Researcher: The site on the ChsH2 rubredoxin-like zinc ribbon domain-containing protein, from Actinomycetes, mixes β-strands with greasy patches and scattered polar groups. How does a 68-residue minibinder cover such a surface without burying a polar group unpaired?

The target: MTTTSSALAQCSVARGVQGLADEFREIAEAHKTPVAQRCDRCGAGFFPPLLGCRECGSPELSWVSCGVTGTVGTFVTVHTAEATPSMAIPRRLLDKVPYTSVYVVPDALPAVRLPALMLGAQQERLAVGARVRLHDADGRTVHASIADDDAKEGR

The starting binder: GIRVFKAKLIDTGDYAAVIIDDSFGFDRVFVVPMEDKEELDNFFERKDEIDTSDIDFDDPGSVEIIPN

This is the structural model for those sequences.
């Protein structure tokens, strides 16, 4: 059951942080969309997932869809010199250097900033406010590509 | 886990810290500019005290990781 305005599921906060992490990935994969939390008591939306509402403390939280479209809120591109001790950077990111972390403001949840990786040469086209499309490429990391008239790099 | 790296902003040469937080199984990357090397070194020495849940992101930019 999937809507942009309705909860996808209740958050199982009694299971602790690990349970929420597992559930986050399961819900996102099942619904083919990135998700975030919304407080059932006060309506606040937030990411990363928490055991209680950041605004009011309530544990009554729901998973909601972030959708697949949004705008760039901010971004950072990380480089390493060849002589930099590469073993300190996680291997999954080292192979992607230089890589860009993009913080996306989802159209469906504008209070949330969702981290994503930018693929390919699109790094040169990034600007705050740029339109992006979100992809769940490997069940662990959300990826972003330039969306509006994105004919070349959104593979 | 939280990992901290020393870095410089490519455009200005200013020091910065890069934080990679994968505590939730999801990579979040933060850049915290520093006024000088001493501030960066002090930040790095206190890395076990970092709470990323409230870090606001700074302006967009590019950084280069430097040796610790």
């Amino acid at each position: 059951m999937t809507t942009t305005s309705s909860a996808l599921a209740q958050c199982s906060v009694a299971r602790g942080v690990q349970g929420l992490a597992d559930e986050f990935r399961e819900i996102a994969e099942a619904h083919k969309t990135p998700v975030a939390q919304r407080c059932d008591r006060c309506g606040a939306g937030f990411f990363p997932p928490l055991l209680g509402c950041r605004e009011c403390g309530s544990p009554e939280l729901s998973w909601v869809s972030c959708g697949v479209t949004g705008t760039v809120g901010t971004f950072v591109t990380v480089h390493t010199a060849e002589a930099t001790p590469s073993m300190a950077i996680p291997r999954r990111l080292l192979d992607k250097v230089p890589y860009t972390s993009v913080y996306v403001v989802p159209d469906a949840l504008p209070a949330v900033r969702l981290p994503a990786l930018m693929l390919g040469a699109q790094q040169e086209r990034l600007a705050v406010g740029a339109r992006v499309r979100l992809h769940d490429a490997d069940g662990r990391t959300v990826h972003a590509s330039i969306a509006d008239d994105d004919a070349k790099e959104g593979r | 886990g939280i990992r901290v790296f020393k870095a410089k902003l490519i455009d200005t040469g200013d020091y910065a810290a890069v934080i990679i937080d994968d505590s939730f199984g999801f990579d979040r990357v933060f850049v915290v500019p520093m006024e000088d090397k001493e501030e960066l070194d002090n930040f790095f020495e206190r890395k076990d005290e970092i709470d990323t849940s409230d870090i606001d992101f700074d302006d967009p930019g590019s950084v280069e990781i430097i040796p610790n």

Modeller: At the outset, the binder's fourth strand pairs with the target's backbone from Phe75 to His79, while its other strands and loops supply side-chain contacts. All structures and outcomes here come from comparing computed interfaces, and none is measured.

Researcher: What happens with F26D, S62T and V63E together?

Modeller: They are predicted to impair binding severely, leaving no reliable pose. Binder Phe26, in a loop, rests against target Phe24, Phe47, Pro115 and Arg140, and binder Val63, in the fourth strand, against target Val76 and Val78. Placing carboxylates in these largely nonpolar surroundings probably costs more than altering the peripheral binder Ser62, though the effects cannot be separated.

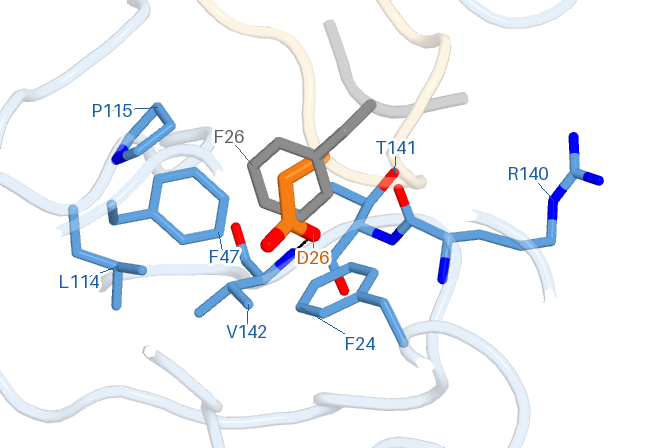
F26D near target Phe24, Phe47 and Pro115, with the old side chain gray, the new one orange and target residues blue. Only one of the repeated predictions is pictured each time, with dashes for its possible hydrogen bonds; the discussion ignores those that don't recur across predictions.

Researcher: And D27A, next along that loop?

Modeller: It is predicted to be tolerated, with no net gain. Binder Asp27 forms a salt bridge with target Arg92 and touches Leu93, whereas alanine meets target Pro85 instead. That charge pair seems dispensable on its own. The starting design remains the baseline.

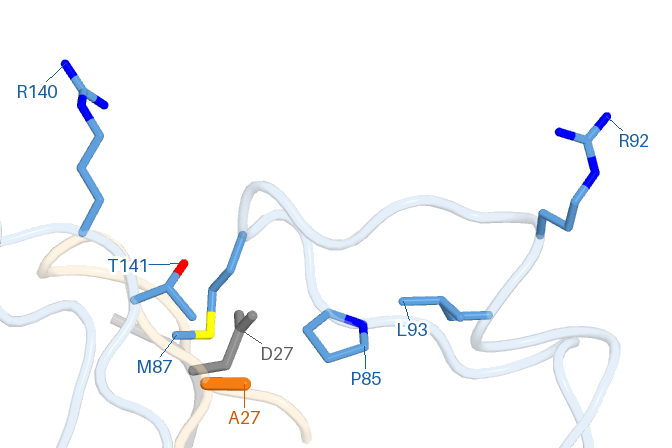
D27A with target Pro85, Arg92 and Leu93.

Researcher: What about D58L, in the loop before the fourth strand?

Modeller: Predicted affinity is essentially unchanged. Both residues hydrogen-bond to target Thr74 through their backbone, which may be why the side chain matters little. The change is not kept.

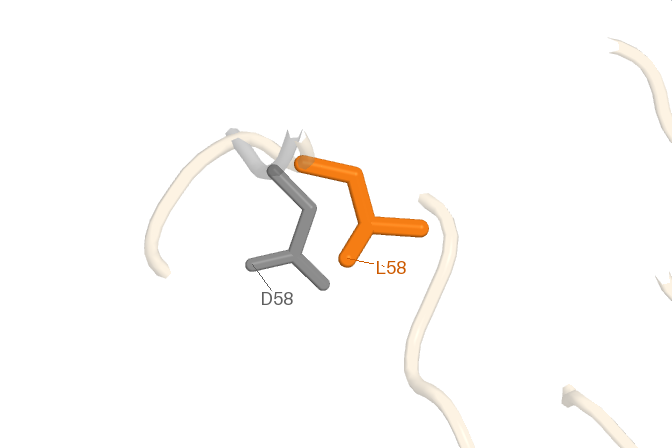
D58L, with no target residue near enough to draw.

Researcher: And its neighbour, F57L?

Modeller: The variant is about as likely to bind, by the model, so the baseline stands. Binder Phe57 lies against target Thr74 and Tyr103; leucine keeps Tyr103 and trades Thr74 for Arg113. An aromatic ring appears unnecessary.

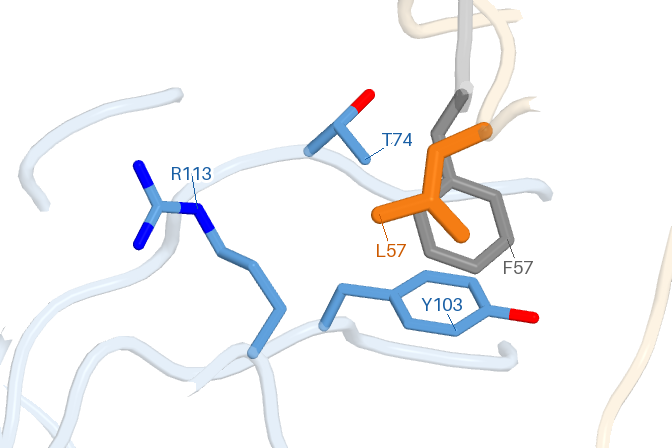
F57L among target Thr74, Tyr103 and Arg113.

Researcher: How does V29M fare, in the third strand?

Modeller: Predicted affinity is far lower, and the change is dropped. Binder Val29 sits against target Val76 and Ser101, its backbone hydrogen-bonded to Tyr103. Methionine yields no dependable pose, perhaps because it is too long for that space.

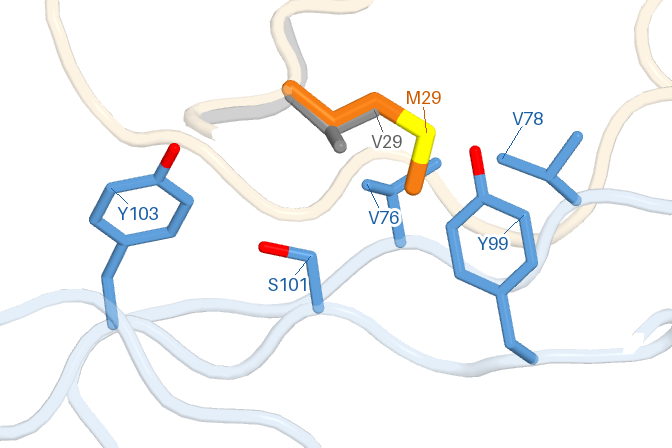
V29M laid onto the earlier pose, near target Val76, Tyr99, Ser101 and Tyr103.

Researcher: What does I65W do, further along the fourth strand?

Modeller: It is predicted to be very damaging and is discarded. Binder Ile65 nestles among target Val78, Thr80 and Thr84 and pairs its backbone with His79. The model cannot place the variant with confidence; a bulky indole may prise the strands apart.

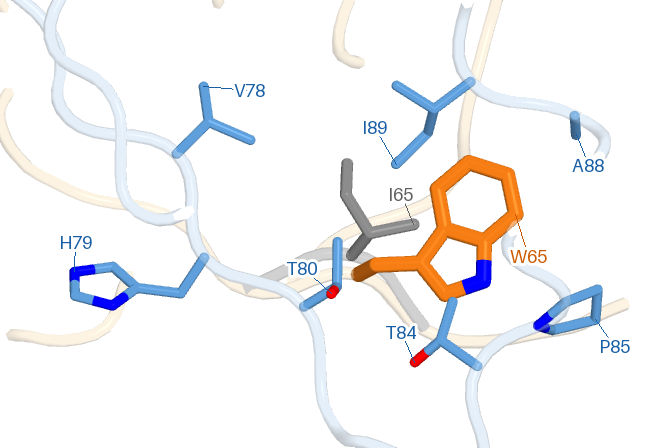
I65W laid onto the earlier pose, near target Val78, His79, Thr80 and Thr84.

Researcher: And I10G, in an early loop?

Modeller: The variant is much less likely to bind, by the model, and is set aside. Binder Ile10 touches only target His79, which hardly explains the loss of a credible pose. Glycine might also loosen the binder's own fold.

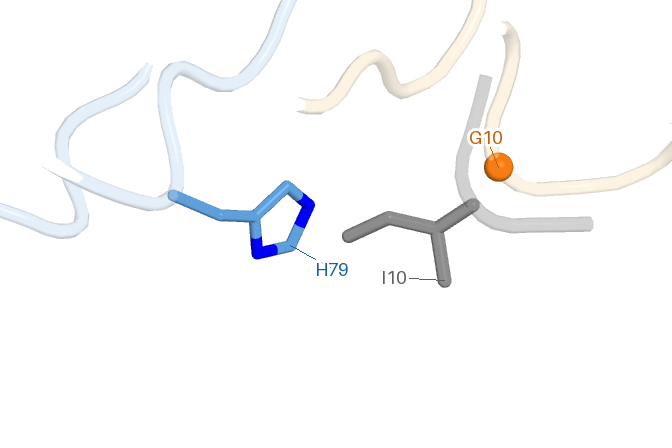
I10G beside target His79.

Researcher: What about F26L, V29N and F57L together?

Modeller: They are predicted to improve binding greatly, giving a new baseline. Binder Leu26 retains phenylalanine's partners and adds target Thr141 and Val142, suggesting that a branched aliphatic group fits this hydrophobic patch well. Binder Asn29 gives up target Val76 but hydrogen-bonds to Tyr99, keeping the Ser101 contact and the backbone bond to Tyr103. Its short amide thus finds a polar partner. Binder Leu57 still meets target Thr74 and Tyr103. Since F57L alone makes little difference, the gain probably involves the other changes, but neither is isolated.

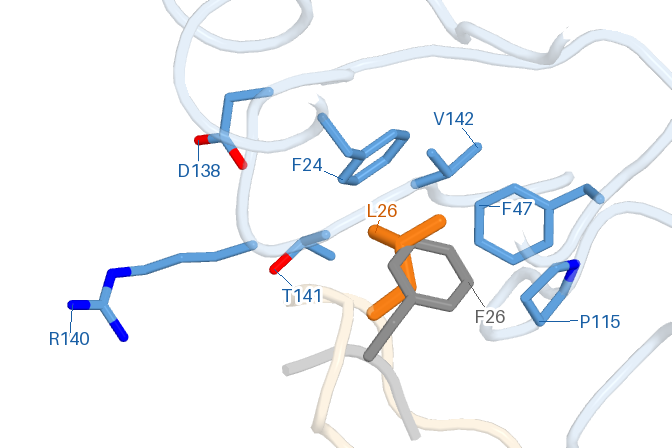
F26L with target Phe24, Phe47, Pro115, Thr141 and Val142.

Researcher: And P60V, just before the fourth strand?

Modeller: It is predicted to be tolerated, without benefit, so proline stays. Binder Pro60 leans on target Phe75 and Val128, and valine on Phe75 and Thr74. Either compact nonpolar residue seems adequate.

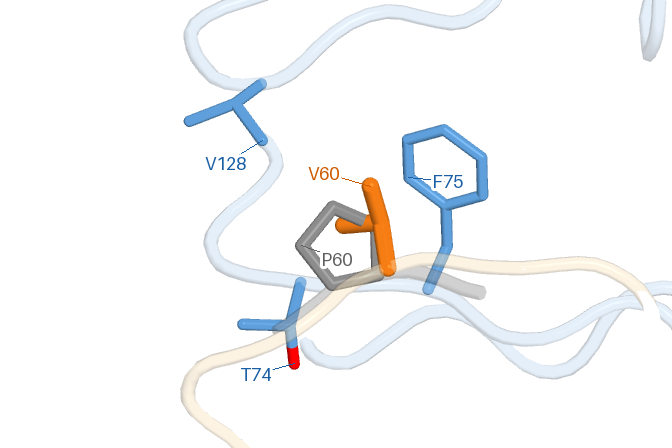
P60V near target Thr74, Phe75 and Val128.

Researcher: What comes of F5A, in the first strand?

Modeller: Predicted affinity is higher, and this variant becomes the baseline. Binder Phe5 covers target Ala88 and Ile89. Alanine touches just Ile89, while binder Arg3 picks up target Ala88 and binder Ile20 reaches target Ile89. Removing the ring may let these neighbours settle against the target's loop.

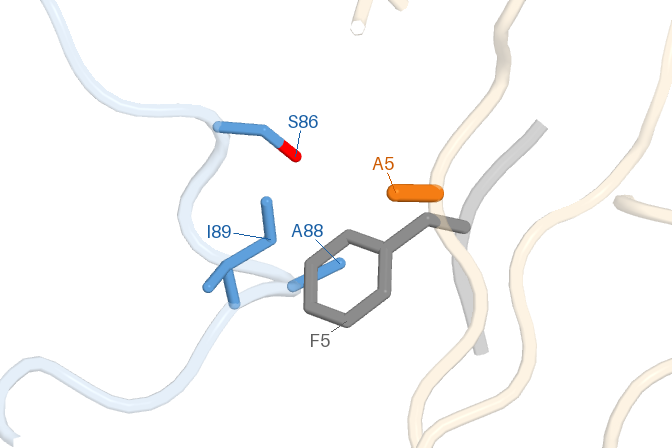
F5A beside target Ser86, Ala88 and Ile89.

Researcher: How about G25A, V31N and D59G together?

Modeller: The combination is predicted to be highly damaging and is not kept. No trustworthy pose emerges. Binder Val31, in the third strand, contacts target Val76, a poor partner for an amide. The binder's loop residues Gly25 and Asp59 only graze the target, but removing or adding a glycine can reshape a loop. Any of these could be responsible.

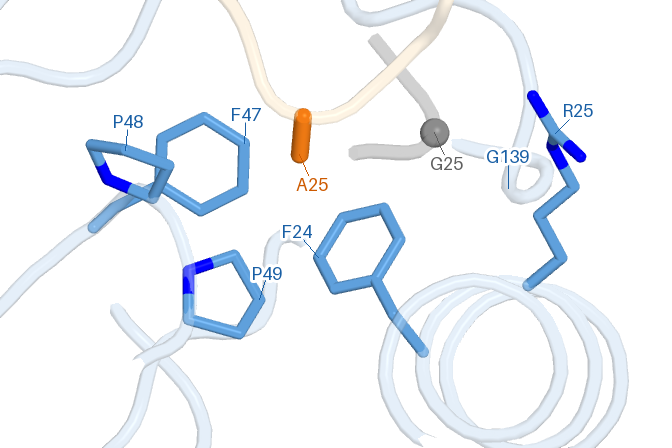
G25A laid onto the earlier pose, near target Phe24, Arg25 and Gly139.

Researcher: And V63T by itself?

Modeller: It is predicted to impair binding, so valine stays. Binder Val63 pairs its backbone with target Thr77 and His79 and rests on Val78; threonine retains only the Thr77 bond. Their shapes are similar, so the hydroxyl is the likely liability, consistent with the result for the variant carrying glutamate here.

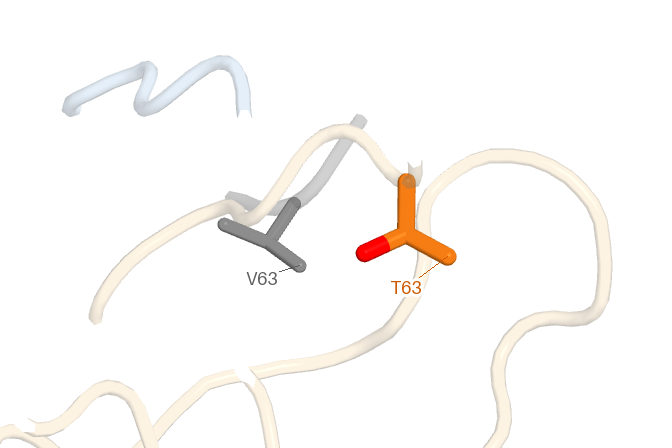
V63T with the old binder laid onto the new pose and no target residue near enough to draw.

Researcher: What about G61Y, at the start of that strand?

Modeller: It is predicted to be advantageous and joins the baseline. Like glycine, binder Tyr61 pairs its backbone with target Phe75 and Thr77, and binder Asp59 gains a backbone bond to target Thr74. The ring makes no evident new contact, so the explanation is uncertain. Tyrosine favors β-strands more than glycine does and may steady the paired segment.

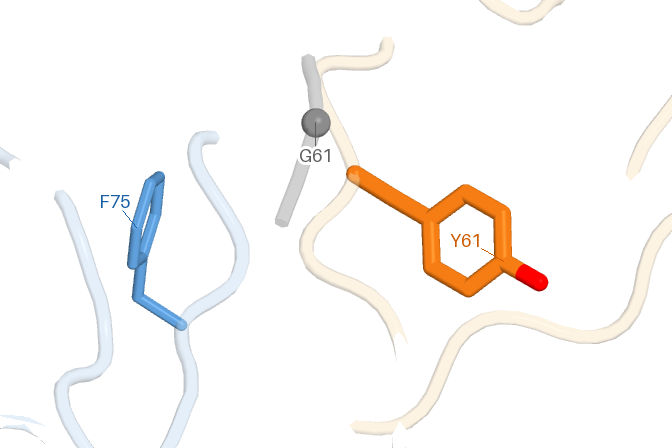
G61Y next to target Phe75.

Researcher: And R3K, N29Q and E64V together?

Modeller: Predicted affinity is much lower, with no convincing pose, and the baseline holds. Binder Arg3 lies on target Ala88 and Pro90, and binder Glu64 on target His79. Glutamine's extra methylene at binder position 29 could spoil the hydrogen bond to target Tyr99. That fits methionine's result there, but the accompanying changes may contribute.

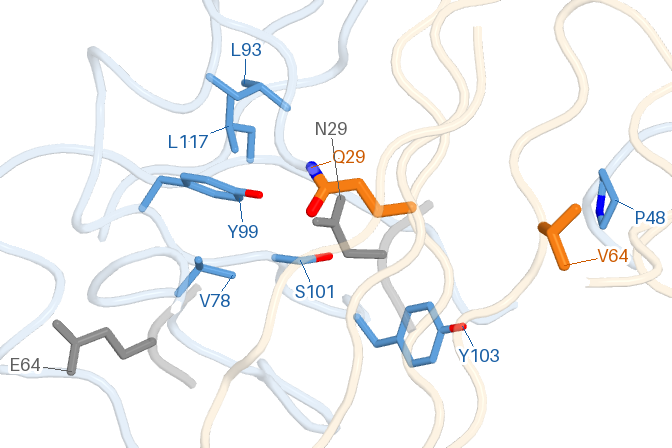
N29Q and E64V, with target residues including Val78, Tyr99, Ser101 and Tyr103.

Researcher: What do R3Y, A5R and S62K do?

Modeller: Together they are predicted to be tolerated, with no advantage, and are not carried forward. In the binder's first strand, Tyr3 adds target Ile89 to arginine's contacts, and Arg5 hydrogen-bonds to target Ser86 while touching Ala88 and Ile89. Binder Lys62 rests on target Thr77. Extra contacts need not raise predicted affinity, perhaps because fixing long, flexible side chains has a cost.

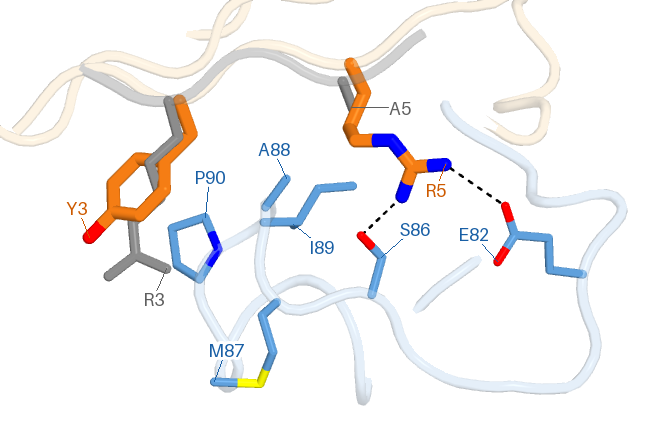
R3Y and A5R along target Ser86, Ala88, Ile89 and Pro90.

Researcher: And R3A alone?

Modeller: By the model, binding is about equally likely, so arginine stays. Alanine only brushes target Ala88 and Pro90, while binder Ser62 gains a hydrogen bond to target His79. The arginine's packing seems to contribute little.

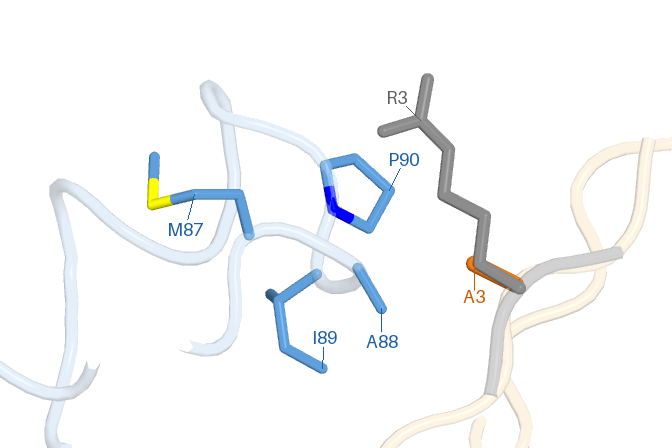
R3A near target Ala88, Ile89 and Pro90.

Researcher: How does I20K fare, in the second strand?

Modeller: The variant is less likely to bind, by the model, and is dropped. Binder Ile20 sits against target Ile89, Pro90 and Leu93. Lysine gains target Ala88 and a hydrogen bond to Tyr99 but loses Leu93, and binder Asp22 and Asp27 both lose their salt bridges to target Arg92. A charge in this greasy patch probably disturbs its surroundings more than the new bond repays.

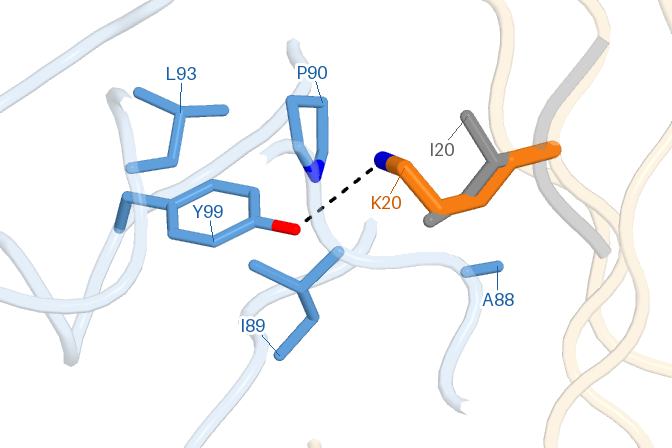
I20K among target Ile89, Pro90, Leu93 and Tyr99.

Researcher: And L57Y?

Modeller: Predicted affinity hardly moves, and leucine stays. Tyrosine keeps the contact with target Tyr103 and adds Arg113. Phenylalanine, leucine and tyrosine all seem able to cover this spot.

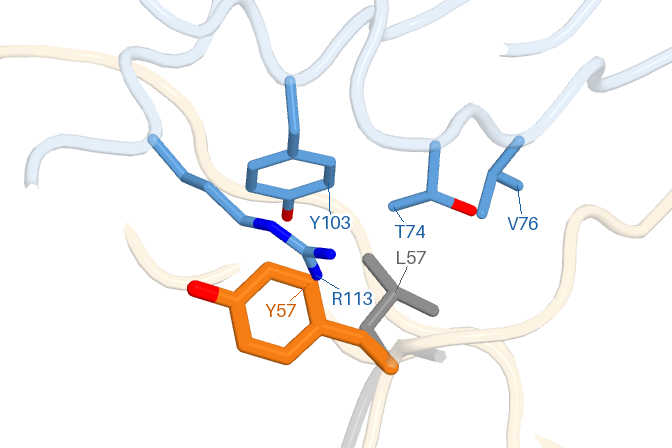
L57Y with target Tyr103 and Arg113.

Researcher: Which design is best overall?

Modeller: The baseline carrying F5A, F26L, V29N, F57L and G61Y. Its interface is confidently modelled, and its predicted affinity is far higher than that of the starting design.

Its sequence: GIRVAKAKLIDTGDYAAVIIDDSFGLDRNFVVPMEDKEELDNFFERKDEIDTSDIDLDDPYSVEIIPN

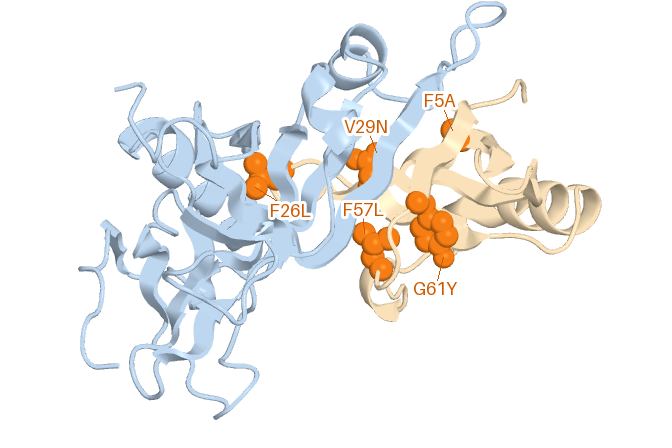
The final complex, target pale blue and binder pale orange, with side chains that differ from the start as orange spheres.

Researcher: What does this target want from a binder?

Modeller: The predictions favor a strand paired with target Phe75, Thr77 and His79, with tyrosine over glycine at binder position 61 and branched nonpolar residues at 63 and 65 against target Val78. They favor isoleucine at binder positions 10 and 20, and alanine over phenylalanine at 5. Binder Leu26, against target Phe24, Phe47 and Pro115, and binder Asn29, bonded to target Tyr99, are favored as a pair whose separate contributions are unknown. Binder positions 3, 27, 57, 58 and 60 accept the alternatives tried, apart from an unresolved result for lysine at 3.

In the binder, the predictions argue against glycine at 10, lysine at 20, methionine at 29, threonine at 63 and tryptophan at 65. Carboxylates at 26 and 63, glutamine at 29 and asparagine at 31 are also suspect, though seen only in combinations.